# Nanobody variants against a manganese transport regulator

The target was a manganese transport regulator from Eubacteriales.

Target sequence: MEFSNAALRYLVAVYELSDGGSAVRSVDIARMMEVSPASVVHMMGVLSQGGFVRKRRYGQVQLTGEGIRTANRLYTKAALLEAFFLQELGVDDQIARRDAVSCLFALSEESIEHICCRALQKEAREPIILQASGA

Starting nanobody, numbered sequentially along the chain: QVQLVESGGGVVQPGRSLRLSCAASGFTVSNYLMGWYRQAPGKQRELVAYIFPGESYTRYADSVKGRFTISRDNSKNTMYLQMNSLKPEDTAVYYCARWDVDDPGKLYWGQGTQVTVSS

Predicted starting complex, target first:
Amino acid sequence: MEFSNAALRYLVAVYELSDGGSAVRSVDIARMMEVSPASVVHMMGVLSQGGFVRKRRYGQVQLTGEGIRTANRLYTKAALLEAFFLQELGVDDQIARRDAVSCLFALSEESIEHICCRALQKEAREPIILQASGA
Amino acid sequence: QVQLVESGGGVVQPGRSLRLSCAASGFTVSNYLMGWYRQAPGKQRELVAYIFPGESYTRYADSVKGRFTISRDNSKNTMYLQMNSLKPEDTAVYYCARWDVDDPGKLYWGQGTQVTVSS
Repeated sequence: MEFSNAALRYLVAVYELSDGGSAVRSVDIARMMEVSPASVVHMMGVLSQGGFVRKRRYGQVQLTGEGIRTANRLYTKAALLEAFFLQELGVDDQIARRDAVSCLFALSEESIEHICCRALQKEAREPIILQASGA
Repeated sequence: QVQLVESGGGVVQPGRSLRLSCAASGFTVSNYLMGWYRQAPGKQRELVAYIFPGESYTRYADSVKGRFTISRDNSKNTMYLQMNSLKPEDTAVYYCARWDVDDPGKLYWGQGTQVTVSS
């Protein structure tokens, strides 16, 4: 499915605010992303037409099942990029998270996949018995 | 509480197949990044395959591409590793793992299941 990177940034923001799919207010999205409420309304319309969100009462939006699945995949990649920055590069927590989100939408899919693989392999522990054997 | 239980390991001859299962409780398998790791004697634990949340997006280590397939069955809340054309080099303890979205860099592990491929 082809969406602009801007639309996908909004989808991830809704996912983060929803904490598992609950409805969120457009004003909270606008504050989180530091954009105008009008921009949020426009982009929620784009995401709604794509089947990722639906409109709720009182200016709220809610992720659809497809919206949750897509956002979760993107969020997972962002979290792996964040882990790479924290663990491999030693970047500060706030910078690591901001840069991870930026890189998710700036890097090629191939580069993101290699970084994710590196983060996952790095997180594999050393042989288990070292600590249990009374080291 | 999160729990992962592997099964399906055993002793098989080269060229044969096994299917590993990872039964999950305390979470929904389709919502999380999950994978299989293995550890051969005297070696570090290595990533074998992983599957992204929400769809069939999968990745494999080069040593198993074309032979192993990772999948999920949401109705049984279970992840699988289908292992075909097994080789002695595949001998290892196999672990399923779930990545912790809320704490990047943390994995939840199963207890492991032994796979032995020998003549």

All structures and binding effects were computed, and none was tested experimentally.

## Round 1: p.Phe52Asp + p.Pro53Tyr

In the nanobody's CDR2, Phe52 rested against target Thr76 and Lys77, and Pro53 against target Asn72 and Thr76. Replacing both was predicted to weaken binding greatly relative to the starting design, which remained the reference. No reliable complex emerged, and neither mutation could be blamed individually.

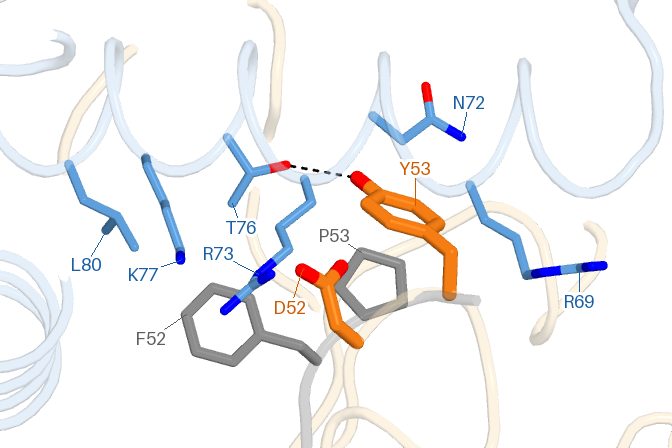
Mutations p.Phe52Asp + p.Pro53Tyr, with old side chains gray, new ones orange, and target residues including Asn72, Thr76 and Lys77 blue. Here and below, any dashes link polar atoms that lie close in one sampled model; the discussion ignores those that don't recur across predictions.

## Round 2: p.Leu107Phe

Leu107 in CDR3 contacted target Glu123. Phenylalanine was predicted to strengthen binding, and this variant became the reference. The ring reached target Leu120 and Ala124 as well as Glu123, suggesting that a broader hydrophobic side chain covered this helix better.

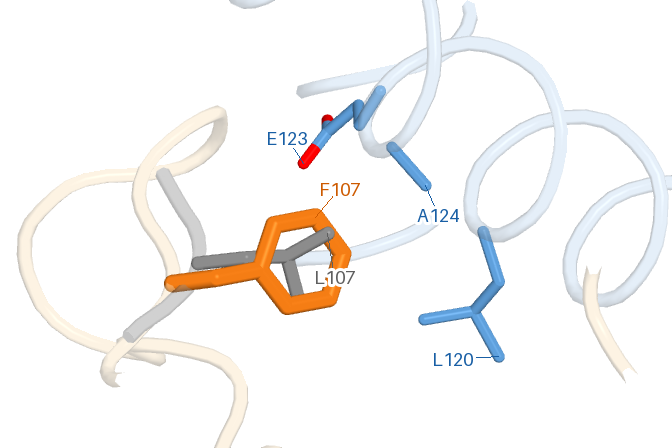
Mutation p.Leu107Phe beside target Leu120, Glu123 and Ala124.

## Round 3: p.Tyr50Met + p.Glu55His

Within CDR2, Tyr50 lay against target Leu120, while Glu55 grazed target Arg69 and Arg73. The pair was predicted to weaken binding sharply and was discarded. The variant could not be placed reliably, perhaps through loss of the tyrosine ring, the negative charge or both.

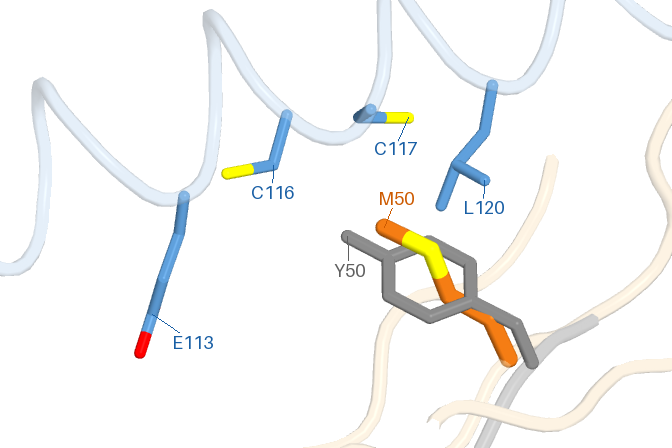
Mutation p.Tyr50Met with target Glu113, Cys116, Cys117 and Leu120.

## Round 4: p.Asp102Met

Asp102 in CDR3 hydrogen-bonded to target Tyr75. Methionine was predicted to weaken binding severely, so the reference stood. The binding geometry was uncertain, but a largely nonpolar side chain would poorly replace a carboxylate as a hydrogen-bond acceptor.

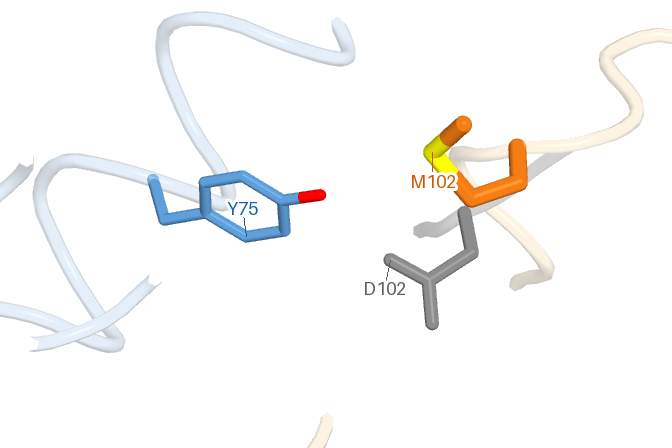
Mutation p.Asp102Met, overlaid on the reference pose, near target Tyr75.

## Round 5: p.Tyr50Leu + p.Val101His

Tyr50 in CDR2 touched target Leu120, and Val101 in CDR3 touched target Tyr75. Together, the mutations were predicted to weaken binding greatly, and neither was kept. Both altered hydrophobic contacts, but no dependable structure was available to explain the loss.

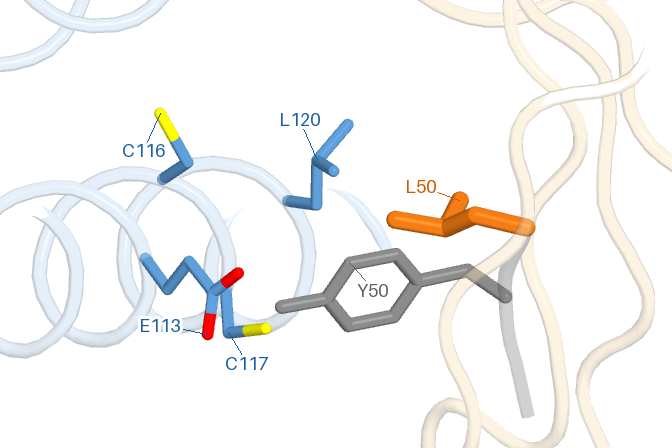
Mutation p.Tyr50Leu near target Glu113, Cys116, Cys117 and Leu120.

## Round 6: p.Val101Pro

Nanobody Val101, lying against target Tyr75, was now replaced alone. Proline was predicted to strengthen binding and entered the reference. It preserved that contact, while nanobody Pro104 gained one with target Glu82, and nanobody Gln44 and Phe107 lost target Arg125 and Ala124, respectively. These exchanges did not clearly explain the gain; proline may have stiffened CDR3 in a suitable shape.

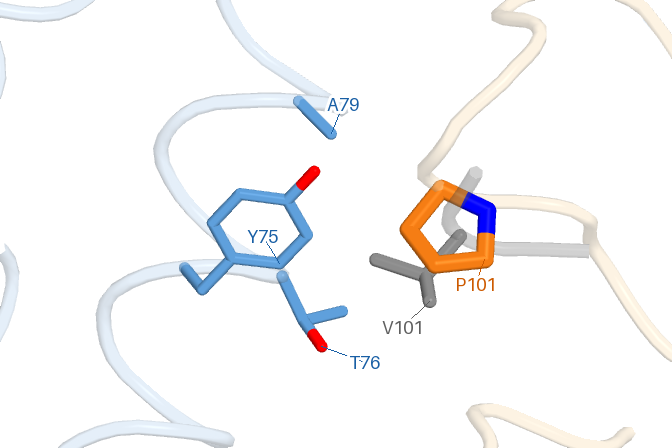
Mutation p.Val101Pro with target Tyr75, Thr76 and Ala79.

## Round 7: p.Pro53Gln

Pro53 in CDR2 sat against target Asn72 and Thr76. Its replacement was predicted to weaken binding and was dropped. Glutamine hydrogen-bonded to both residues and engaged target Arg73 through packing and a backbone hydrogen bond, but the nanobody shifted position. The added bonds apparently did not compensate for losing proline's compact, rigid ring.

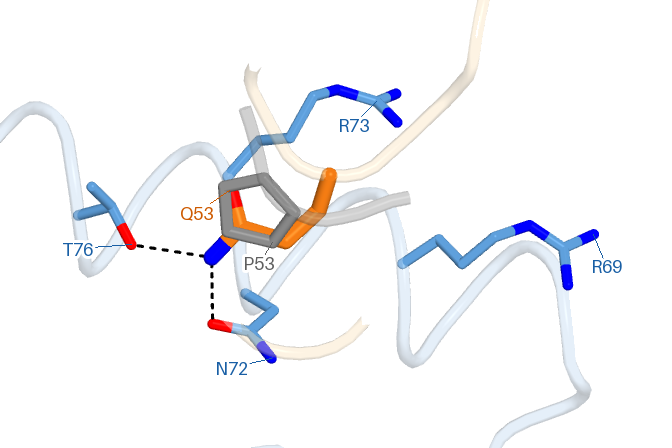
Mutation p.Pro53Gln beside target Asn72, Arg73 and Thr76.

## Round 8: p.Trp99Glu

Trp99 in CDR3 covered target Ala79, Leu80 and Leu120 and hydrogen-bonded to target Glu123. Glutamate was predicted to weaken binding drastically, leaving the reference unchanged. No trustworthy complex was obtained. The mutation probably uncovered a hydrophobic patch while bringing a like charge near Glu123.

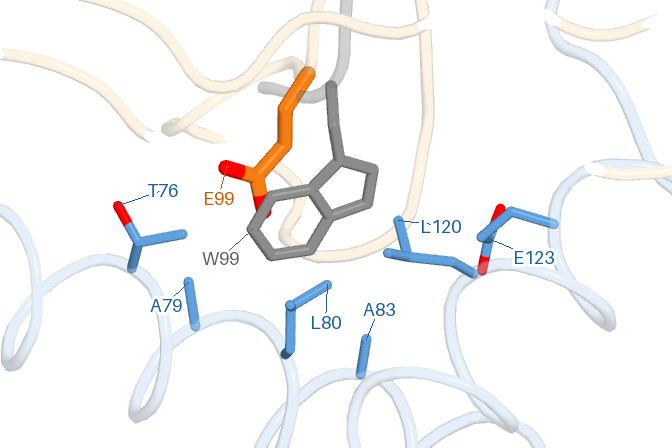
Mutation p.Trp99Glu among target Ala79, Leu80, Leu120 and Glu123.

## Round 9: p.Gly105Arg

Gly105 in CDR3 made a backbone hydrogen bond with target Glu123. Arginine, predicted to weaken binding, was not retained. It touched target Gln87 instead, and nanobody Pro104 lost contact with target Glu82, although framework Arg45 gained a backbone hydrogen bond with target Gln121. Glycine's small size and flexibility may have suited this loop better.

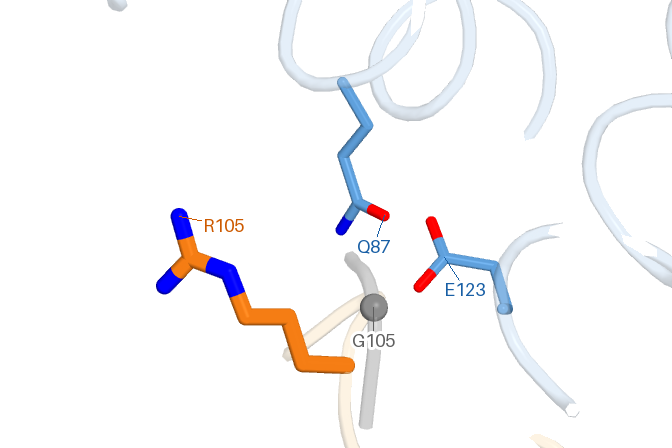
Mutation p.Gly105Arg with target Gln87 and Glu123.

## Round 10: p.Tyr50Trp + p.Pro104Val

Tyr50 in CDR2 met target Leu120, and Pro104 in CDR3 met target Glu82 and Ala83. The combination was predicted to weaken binding substantially and was set aside. Trp50 reached target Cys117 as well as Leu120, while Val104 contacted target Ala83 and Leu86. These contacts did not explain the loss. Every variant replacing Tyr50 had fared badly, but each carried a second mutation.

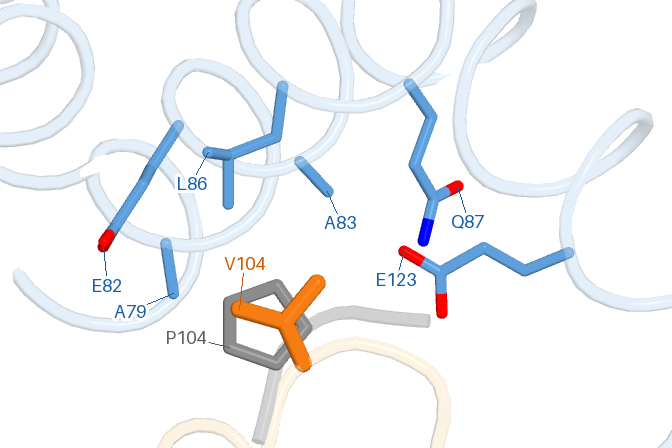
Mutation p.Pro104Val near target Glu82, Ala83 and Leu86.

## Round 11: p.Phe52Ile + p.Pro104Ala

Phe52 in CDR2 contacted target Thr76, Lys77 and Leu80, while Pro104 in CDR3 contacted target Glu82 and Ala83. This pair was predicted to strengthen binding and joined the reference. Ile52 lay along target Arg73, Thr76 and Lys77, whereas Ala104 only brushed target Glu123. Nanobody Glu55 gained a salt bridge to target Lys77, and nanobody Phe107 regained target Ala124. The smaller isoleucine may have made room for the bridge, although neither mutation was tested alone.

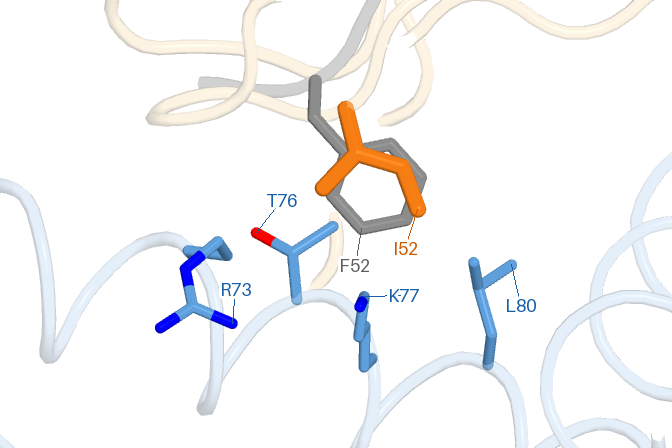
Mutation p.Phe52Ile beside target Arg73, Thr76, Lys77 and Leu80.

## Round 12: p.Ile52Met + p.Asp102Tyr

Nanobody Ile52 touched target Arg73, Thr76 and Lys77, and nanobody Asp102 hydrogen-bonded to target Tyr75. Changing both was predicted to weaken binding greatly, so the reference held. Met52 added target Cys116, while Tyr102 still touched Tyr75 but hydrogen-bonded to target Tyr15 instead. Nanobody Glu55 lost its salt bridge, and CDR1 Leu33 lost target Leu80. These losses plausibly outweighed the gains, though either mutation could have been responsible.

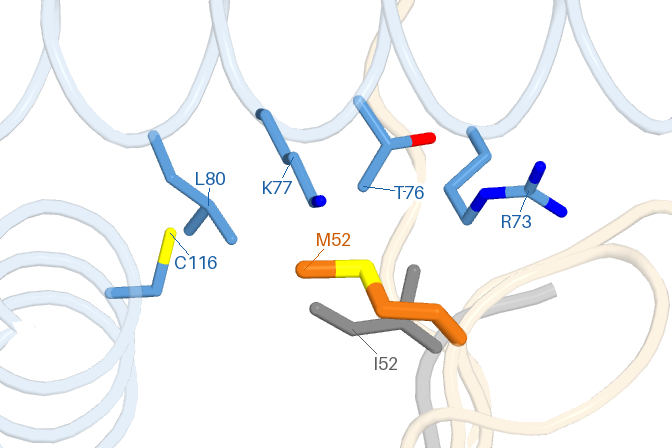
Mutation p.Ile52Met with target Arg73, Thr76, Lys77 and Cys116.

## Round 13: p.Pro101Asp

Pro101 in CDR3 leaned on target Tyr75. Aspartate was predicted to weaken binding sharply and was rejected. It only skimmed target Tyr75, Thr76 and Ala79, and nanobody Asp102 lost its hydrogen bond to Tyr75. A charged residue here seemed to loosen both of the loop's holds on that tyrosine.

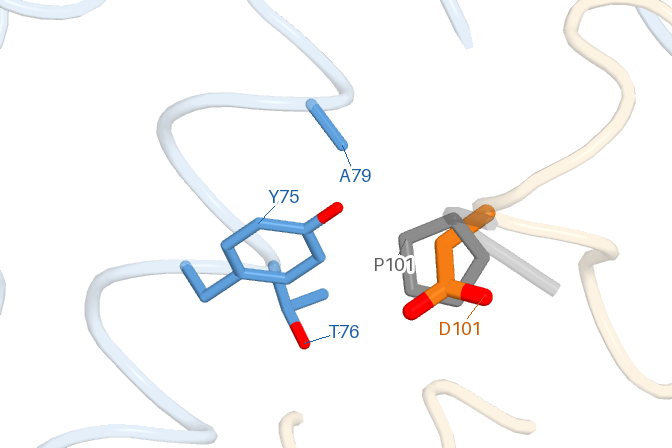
Mutation p.Pro101Asp near target Tyr75, Thr76 and Ala79.

## Round 14: p.Ile52Asp

Ile52 in CDR2 rested on target Arg73, Thr76 and Lys77. The mutation was predicted to weaken binding and was not carried forward. Asp52 formed a salt bridge with Lys77, but nanobody Glu55 lost its own, and nanobody Leu33 parted from target Leu80. The variant apparently traded one bridge for another while giving up nonpolar packing.

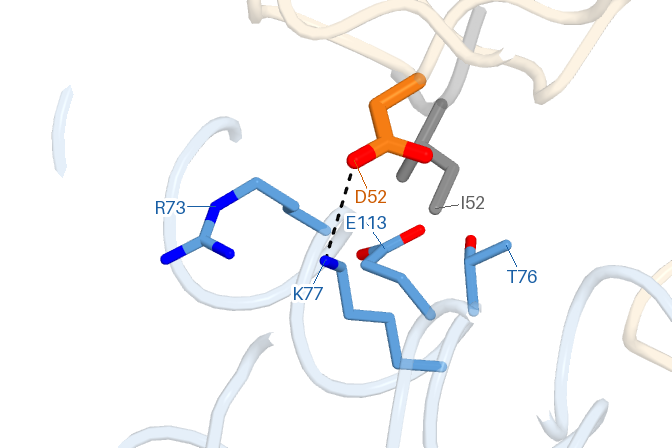
Mutation p.Ile52Asp beside target Arg73, Thr76 and Lys77.

## Round 15: p.Glu55Tyr

Glu55 in CDR2 touched target Arg73 and formed a salt bridge with target Lys77, close to the like charge of target Glu109. Tyrosine was predicted to weaken binding severely, and glutamate stayed. Tyr55 kept only the Arg73 contact, suggesting that the bridge mattered more than any relief from repulsion.

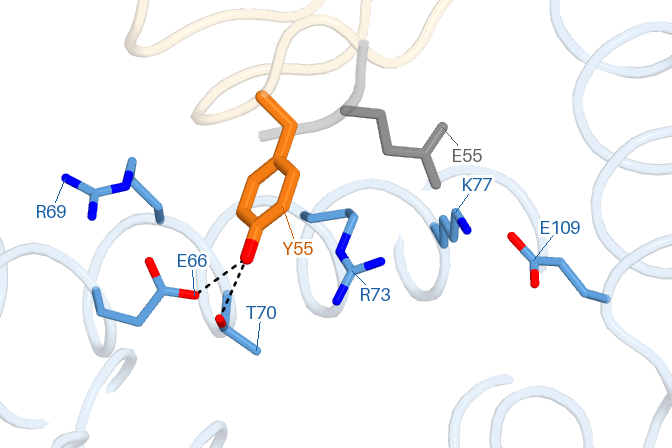
Mutation p.Glu55Tyr with target Arg73, Lys77 and Glu109.

## Final design and predicted preferences

The best design, from round 11, carried p.Phe52Ile + p.Val101Pro + p.Pro104Ala + p.Leu107Phe. Together these were predicted to strengthen binding greatly over the start, with a confidently modeled interface.

Final sequence: QVQLVESGGGVVQPGRSLRLSCAASGFTVSNYLMGWYRQAPGKQRELVAYIIPGESYTRYADSVKGRFTISRDNSKNTMYLQMNSLKPEDTAVYYCARWDPDDAGKFYWGQGTQVTVSS

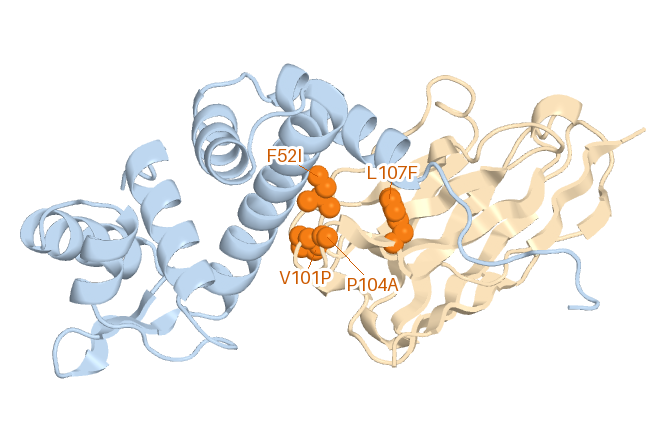
The final complex, with the target pale blue, the nanobody pale orange and side chains differing from the start as orange spheres.

The predictions favored aromatic cover of the target helices, with nanobody Trp99 over Ala79, Leu80 and Leu120, and nanobody Phe107 over Leu120, Glu123 and Ala124. Support for nanobody Tyr50 was less direct. Target Tyr75 was best served by a rigid Pro101 and a hydrogen-bonding Asp102, with glycine kept at nanobody position 105. In CDR2, the preferred combination was a hydrophobic residue at 52, proline at 53 and an acid at 55 facing target Lys77. Nanobody Leu33, Tyr37, Tyr57, Arg59 and Trp109 also made contacts but were never varied.

The predictions disfavored acids at the nanobody's packing positions 52, 99 and 101, removal of its carboxylates at 55 and 102, and new polar contacts gained at the expense of the existing fit.